Designing a nanobody against TusA

The target was TusA from Moraxella cuniculi, a small sulfur-transfer protein. Its site comprised a helical face, a neighboring strand and nearby loops. The effects described here are a structural model's predictions, and neither the structures nor the outcomes were checked by experiment.

Target sequence: MNFFGTLEQTEQSFFYQELANQLDKLSLSPDTVVAFFDARNLPCPMPLLKAKITLRSINANQALYLIATDKNSQTDLLAYCQKNALTAHSWHSDAPDGTATIYHFILLKTA

Starting nanobody: QVQLQESGGGLVQAGGSLRLSCAASRSISSFLFMNWYRQPPGMQRELVATIAIDGTIYYADSVKGRFTISRDRARNTVYLQMNSLKPEDTGVYYCNAERLGPRNFGQISYWGQGTQVTVSS

In silico complex, binder last:
């Protein structure tokens, strides 16, 4: 089962751990997150566009895990979620190779 | 498996035009995104344009007003019309398609082999 698609194994392990830790903090079941989208190295507004389109493929009470490297995308995604019946949980980390900040999002479709 | 094949690249003088095509071996109606990337000499690959499944379009700032992405679902082909070409548009242009994997697993990305575009001054 390749939830993270074509990511290399080291990255899969890293993002799995990041996601699992955050879901535990939020008391959300791992089954809540049904989609993943890697939007790293994409400029604004591409992370938002990718999120918007992917969220159409999931149901109420399901979530998308999205990662990005563009700082302005964090602001855009949070604003979008406030307007659109979505709950956003966000955090950041260093990339596994230390070259960039990764902005993480759990985007929960509430209705 | 999906195969993507680019065509239409070549040598053109600054101010000229080219139209790139990306033919898919399967229906493009199921892809969430069809993208054009380019890799300038000695530089990293960069996003140029996107057309989403719902028809939403994105262009990089460097090509807005000069490039047009479009698709023909009947021919399973995505196009990039490139007008008013500049030497800095030189690079290898790649077609890229994205979908969700089976059973809602992560994104699956398909890449073409690329087509060279050279814009002389």
């Amino acid at each position: 089962m390749n939830f993270f698609g074509t990511l290399e194994q080291t990255e899969q392990s890293f993002f799995y751990q990041e996601l699992a830790n955050q879901l535990d903090k939020l008391s959300l079941s791992p089954d809540t997150v049904v989609a993943f989208f890697d939007a790293r190295n994409l400029p604004c507004p591409m992370p938002l566009l990718k999120a918007k389109i992917t969220l159409r493929s999931i149901n109420a009470n399901q979530a998308l895990y999205l990662i990005a490297t563009d700082k302005n995308s964090q602001t855009d995604l949070l604003a979008y979620c406030q307007k659109n019946a979505l709950t956003a949980h966000s955090w950041h980390s260093d990339a596994p190779d230390g070259t960039a900040t990764i902005y993480h999002f759990i985007l929960l479709k509430t209705a | 498996q999906v195969q993507l094949q680019e065509s239409g690249g070549g040598l053109v003088q600054a101010g000229g035009s080219l139209r790139l095509s990306c033919a898919a071996s399967r229906s493009i109606s199921s892809f969430l995104f069809m993208n054009w990337y380019r890799q300038p000499p000695g530089m990293q690959r960069e996003l140029v344009a996107t057309i989403a499944i719902d028809g939403t379009i994105y262009y990089a700032d460097s090509v807005k007003g000069r490039f047009t992405i479009s698709r023909d679902r009947a021919r399973n082909t995505v196009y990039l019309q490139m007008n008013s070409l500049k030497p800095e548009d030189t690079g290898v242009y790649y077609c890229n398609a994205e979908r969700l994997g089976p059973r809602n697993f992560g994104q699956i990305s398909y890449w073409g082999q690329g087509t060279q575009v050279t814009v002389s001054s």

Numbering runs sequentially along each chain, not by an antibody scheme, and residues are the binder's unless assigned to the target. At the start, CDR1 and CDR2 lay mainly against the target's helix, around M46, L49, K50 and I53. CDR3 reached toward the target's strand at F37 and its N-terminal loop. Each variant was built on the current lead, initially the starting nanobody, and compared with it.

1. F33Y+T56V+R103T was predicted to bind far worse. The model could not place it reliably on the target. In CDR1, F33 had nestled among target F37, L49, K50 and I53, where an added hydroxyl might be hard to bury. T56 had touched target L49 and R103 had no steady partner, but no swap was tested separately.

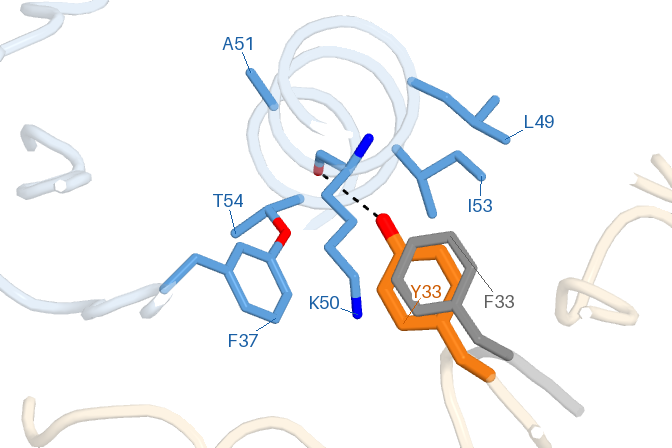
F33Y near target F37, L49, K50 and I53, with the old side chain gray, the new one orange and the target's residues blue. Each close-up shows one of several predicted models, with close polar atoms joined by dashes; a bond that most other predictions lack is treated as absent in the text.

2. T56P+F105Y+G106L was computed to be unfavorable. Proline kept the CDR2 contact with target L49, while CDR3 position 105 moved from target N2 to V34. G106 had formed backbone hydrogen bonds with target N2 and F3, whereas leucine only rested against them. Losing glycine's flexibility may have disrupted that pairing.

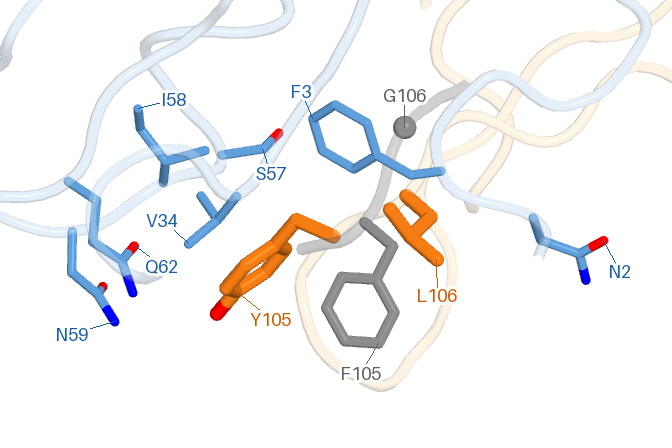
F105Y+G106L near target N2, F3 and V34, with the old binder laid onto the new pose.

3. By the model, F33Q+N104V+F105T was much less likely to bind. No dependable pose emerged. Glutamine put a polar amide in place of the ring in a largely greasy pocket, a plausible cost, though the two CDR3 swaps beside target V34 and N2 may have contributed.

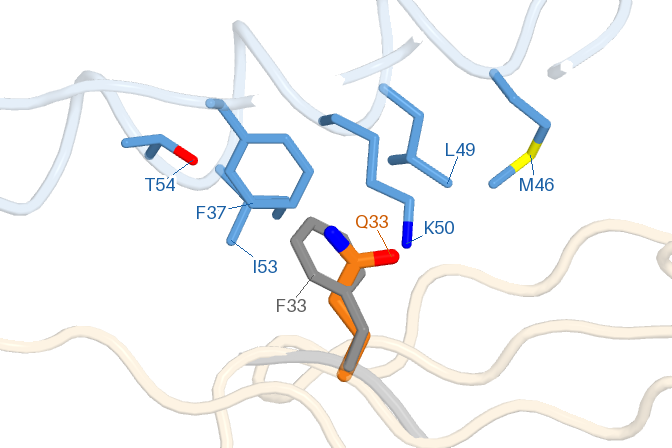
F33Q near target F37, L49, K50 and I53, with the variant laid onto the earlier design's pose.

4. A52L+T56V, both in CDR2, was expected to hurt. Leucine reached target L49 as well as I53, and the binder's own I53 gained a contact with target I53. But V56 and F33 both lost hold of target L49, so the added bulk may have displaced its neighbors.

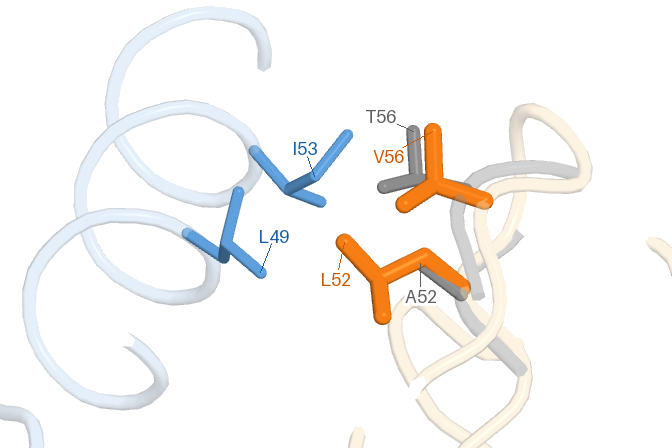
A52L+T56V beside target L49 and I53.

5. I108V left predicted binding about the same. Neither side chain at this CDR3 position steadily touched the target. Nearby, F105 shifted from target N2 to V34, and Q107 settled against target D38. The starting design remained the current lead.

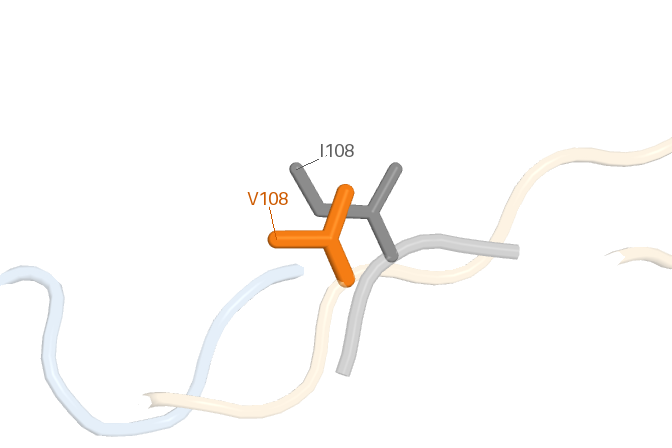
I108V, with no target residue close enough to be drawn.

6. R99G+N104T+F105R was predicted to improve binding. Where F105 had leaned on target N2, arginine lay against target A35, paired its backbone with target F36 and hydrogen-bonded to the backbone of target S57. Q107 gained contact with target D38, while G99 and T104 only grazed the surface. CDR3 seemed better seated along the strand, though no single swap could be credited. This became the current lead.

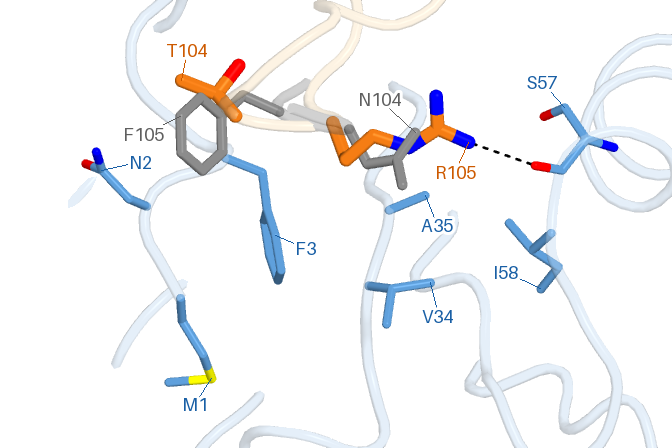
F105R+N104T near target N2, F3, V34, A35 and S57.

7. T56M+G99Y+T104L was computed to be strongly unfavorable. M56 still touched target L49, but F33 no longer did. Y99 found no steady partner, and L104 merely brushed target N2 and F3. These small contact changes did not explain so large a drop.

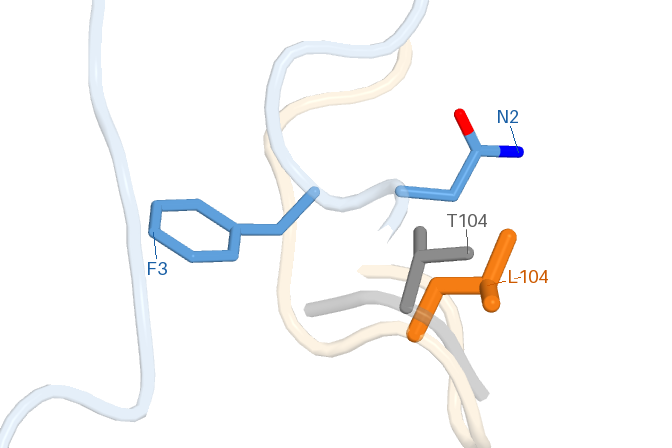
T104L beside target N2 and F3.

8. D54Y+Q107L was expected to hurt greatly. In CDR2, tyrosine touched target I53 and R56 and hydrogen-bonded to target S57, but gave up aspartate's salt bridge to target R56. L107 lost glutamine's hydrogen bonds to target T6, F36 and D38, and F33 slipped off target F37 and L49. Weakening both sides of the interface probably added up.

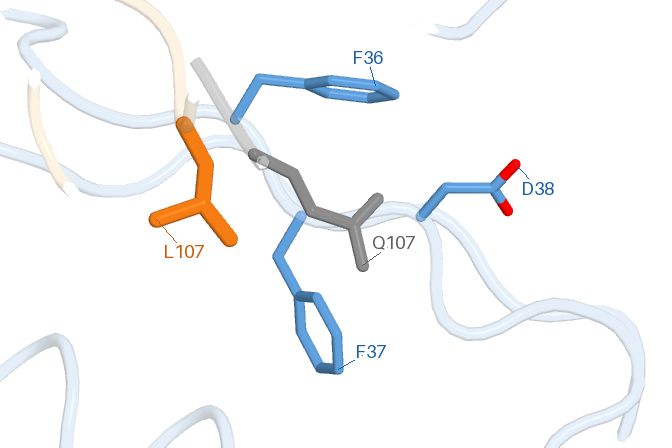
Q107L beside target F36, F37 and D38.

9. With F33N+Y58F, predicted binding was far worse. In CDR2, F58 kept tyrosine's contacts with target P45 and M46. N33 hydrogen-bonded to target K50 and still touched target I53, but lost target F37 and L49. That pointed to position 33, where a small amide could hardly fill the space of a ring.

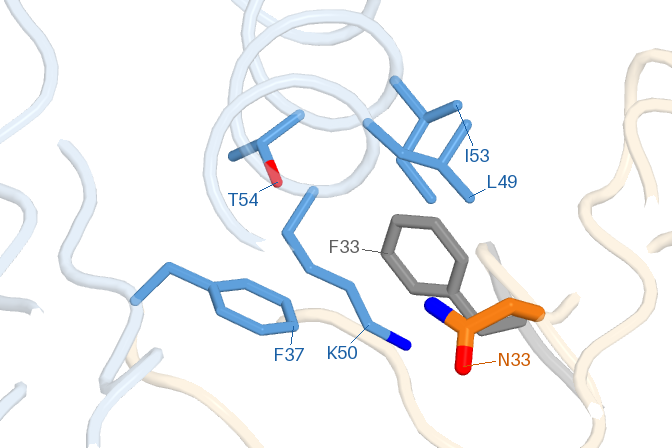
F33N among target F37, L49, K50 and I53.

10. F33N+T56L+R105V was far less likely to bind, by the model. Its position on the target was too uncertain to read contacts from. It again removed the F33 ring, and it also removed the arginine that had reached the backbone of target S57. Either loss, or the bulkier L56, could have mattered.

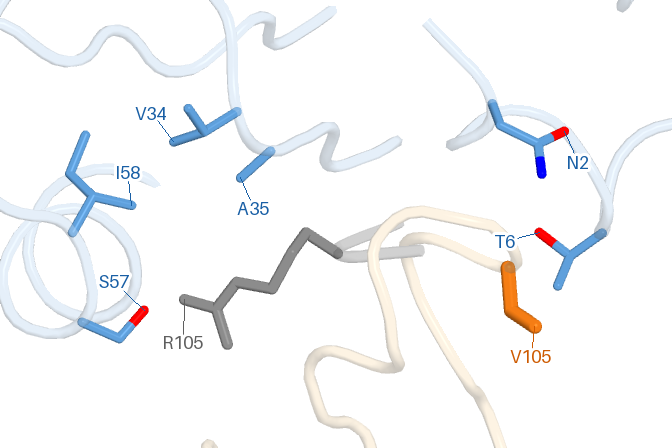
R105V near target V34, A35 and S57, with the variant laid onto the earlier design's pose.

11. F33Y+E98Y+G106D was predicted to impair binding severely. The model again settled on no trustworthy arrangement. In CDR3, E98 had touched target F37 and formed a salt bridge with target K50, which neutral tyrosine could not do. Two enlarged side chains may also have crowded that pocket, while G106D added a charge near target F3 and F36.

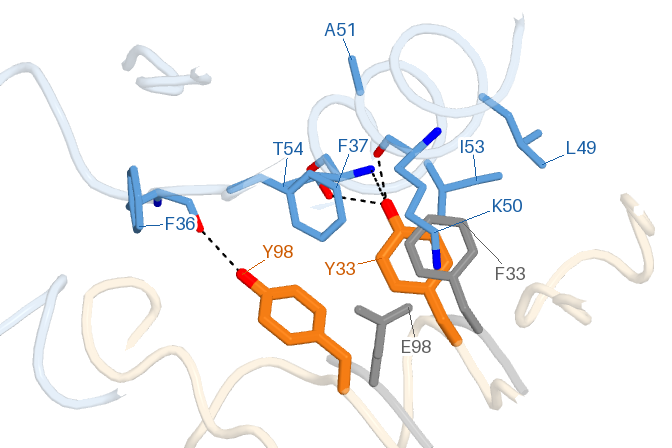
F33Y+E98Y near target F37, L49, K50 and I53.

12. The model found T50Y+L100T highly unfavorable. In CDR2, Y50 reached target K50 as well as M46, while in CDR3 the shorter T100 lost leucine's packing on target A35 and T54. G106 and Q107 gained backbone bonds, but L32 left target I53 and F33 left target F37 and L49. The large tyrosine may have pushed CDR1 out of place.

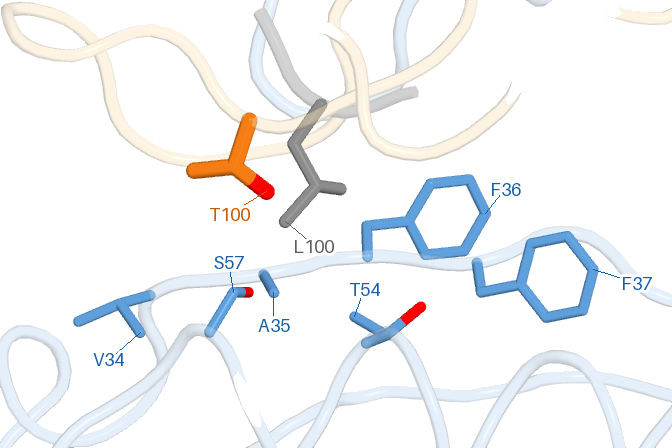
L100T near target V34, A35 and T54.

13. T104G+I108V was predicted to bind better. Neither position made a firm contact, yet G106 gained a backbone hydrogen bond with target V34, and Q107 one with target F3. L100 moved from target A35 and T54 to S57. Since I108V alone had been neutral in an earlier background, the likelier cause was glycine letting the loop bend into a better pairing. This variant took over as the current lead.

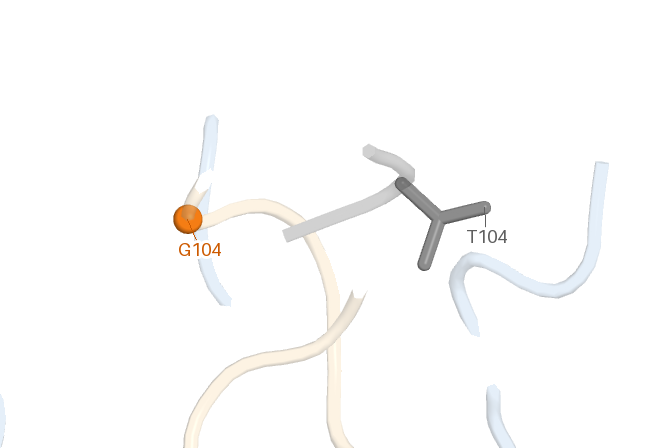
T104G, with the old binder laid onto the new pose and no target residue close enough to be drawn.

14. Q107N was expected to make little difference. The shorter amide kept the backbone bond with target F3 and the contact with target F36, but no longer reached the backbone of target D38. That bond appeared dispensable, and the current lead stayed.

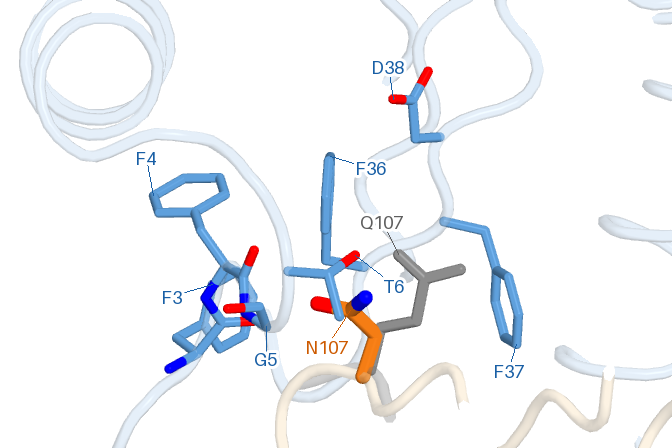
Q107N near target F3, F36 and D38.

15. Q107Y was computed to be favorable. Tyrosine spread across target F36, F37 and D38, and its backbone bonded with target G5 as well as F3. The broad ring probably suited this aromatic stretch better than either amide, even though L32 and D54 lost contact with target I53, and F33 with target L49. This single swap gave the new current lead.

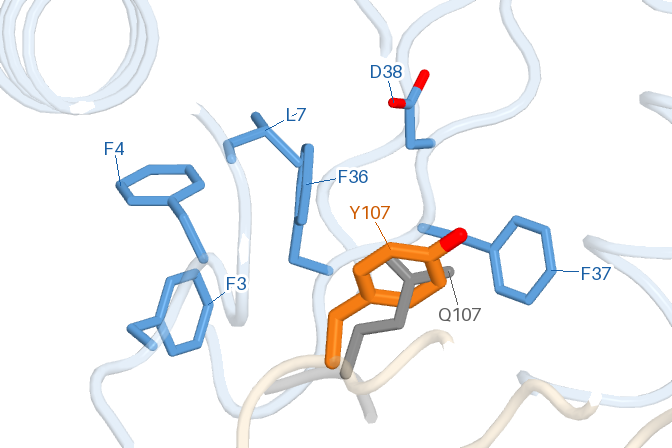
Q107Y near target F3, F36, F37 and D38.

16. L32H+G106W+Y107E was expected to hurt badly. In CDR1, position 32 moved from target T54 to I53. W106 lay against target F37, K50 and I53 instead of pairing with the backbone of target V34 and F36, and E107 had no steady contact. CDR3 had apparently left the strand, perhaps pushed by tryptophan's bulk or by a negative charge near target D38.

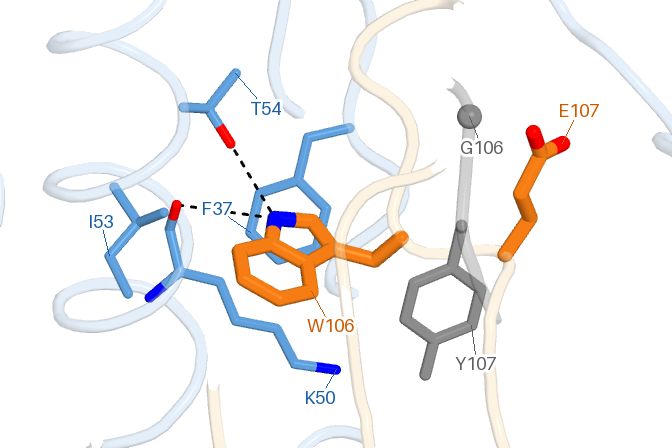
Y107E+G106W near target F37, K50, I53 and T54, with the old binder laid onto the new pose.

17. For G104L+Y107Q, the model predicted much worse binding. L104 touched target N2, and Q107 bonded with target F36 and D38 instead of F3 and G5. Several helix contacts returned, but G106 lost both backbone bonds to the strand. Reversing the tyrosine swap presumably cost something, and leucine may also have restricted the bend at 104.

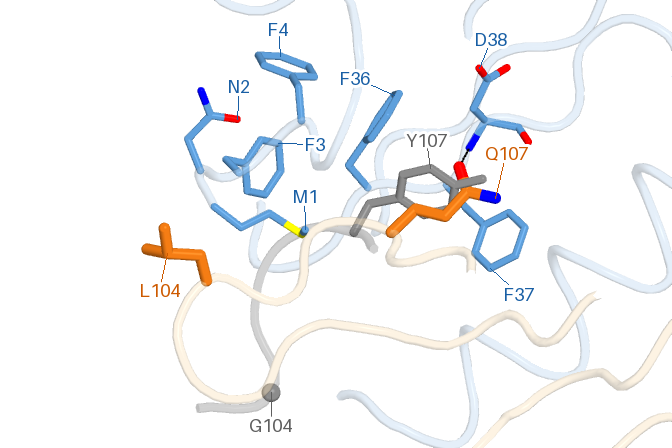
Y107Q+G104L near target N2, F3, F36, F37 and D38.

18. L32Y+T50L+S109A was less likely to bind, by the model. Y32 added contacts with target F37 and S57, L50 added target L49, and the backbone of A109 bonded to target T6. The hydrogen bond from N35 to target K50 disappeared, but the contacts did not clearly explain the outcome.

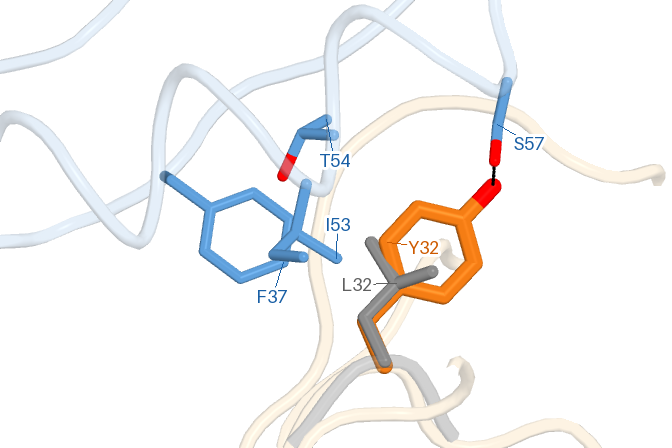
L32Y near target F37, I53, T54 and S57.

The best design was variant 15, which carried R99G+N104G+F105R+Q107Y+I108V, all in CDR3. It had a confidently modelled interface and was predicted to bind far better than the start.

Final nanobody: QVQLQESGGGLVQAGGSLRLSCAASRSISSFLFMNWYRQPPGMQRELVATIAIDGTIYYADSVKGRFTISRDRARNTVYLQMNSLKPEDTGVYYCNAEGLGPRGRGYVSYWGQGTQVTVSS

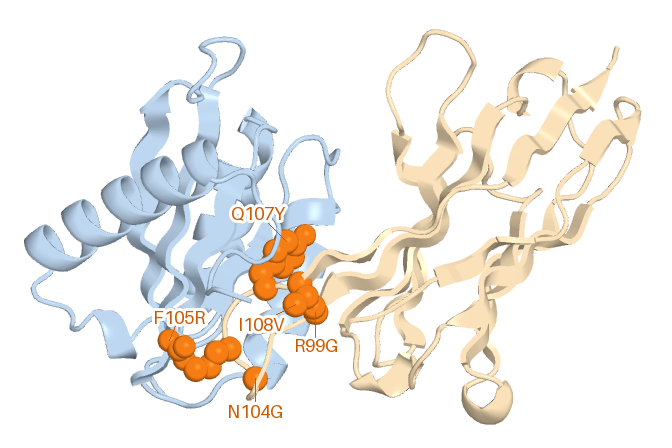
The final complex, with the target pale blue, the binder pale orange and side chains that differ from the start as orange spheres.

So what did this target want? On the helical side, the predictions favored phenylalanine at 33, against target F37, K50 and I53. They favored keeping the acidic E98 and D54 opposite target K50 and R56, with N35 also bonding to K50. Compact T50, A52 and T56, together with L47 and Y58, covered the target's hydrophobic patch from L42 to I53, while L32 and L100 touched target T54 and A35.

Along the strand, the predictions favored glycines at 104 and 106, with the backbone of 106 paired to target V34 and F36, and tyrosine at 107 over target F36 to D38. G99 and R105 arrived together in a favorable variant, so their separate worth remained unknown.

The predictions argued against replacing F33, removing the salt bridges, or adding bulk at 50, 52, 104 or 106, although all of these were tested only in combination. Extra contacts often failed to help in the model when existing packing or backbone pairing was lost.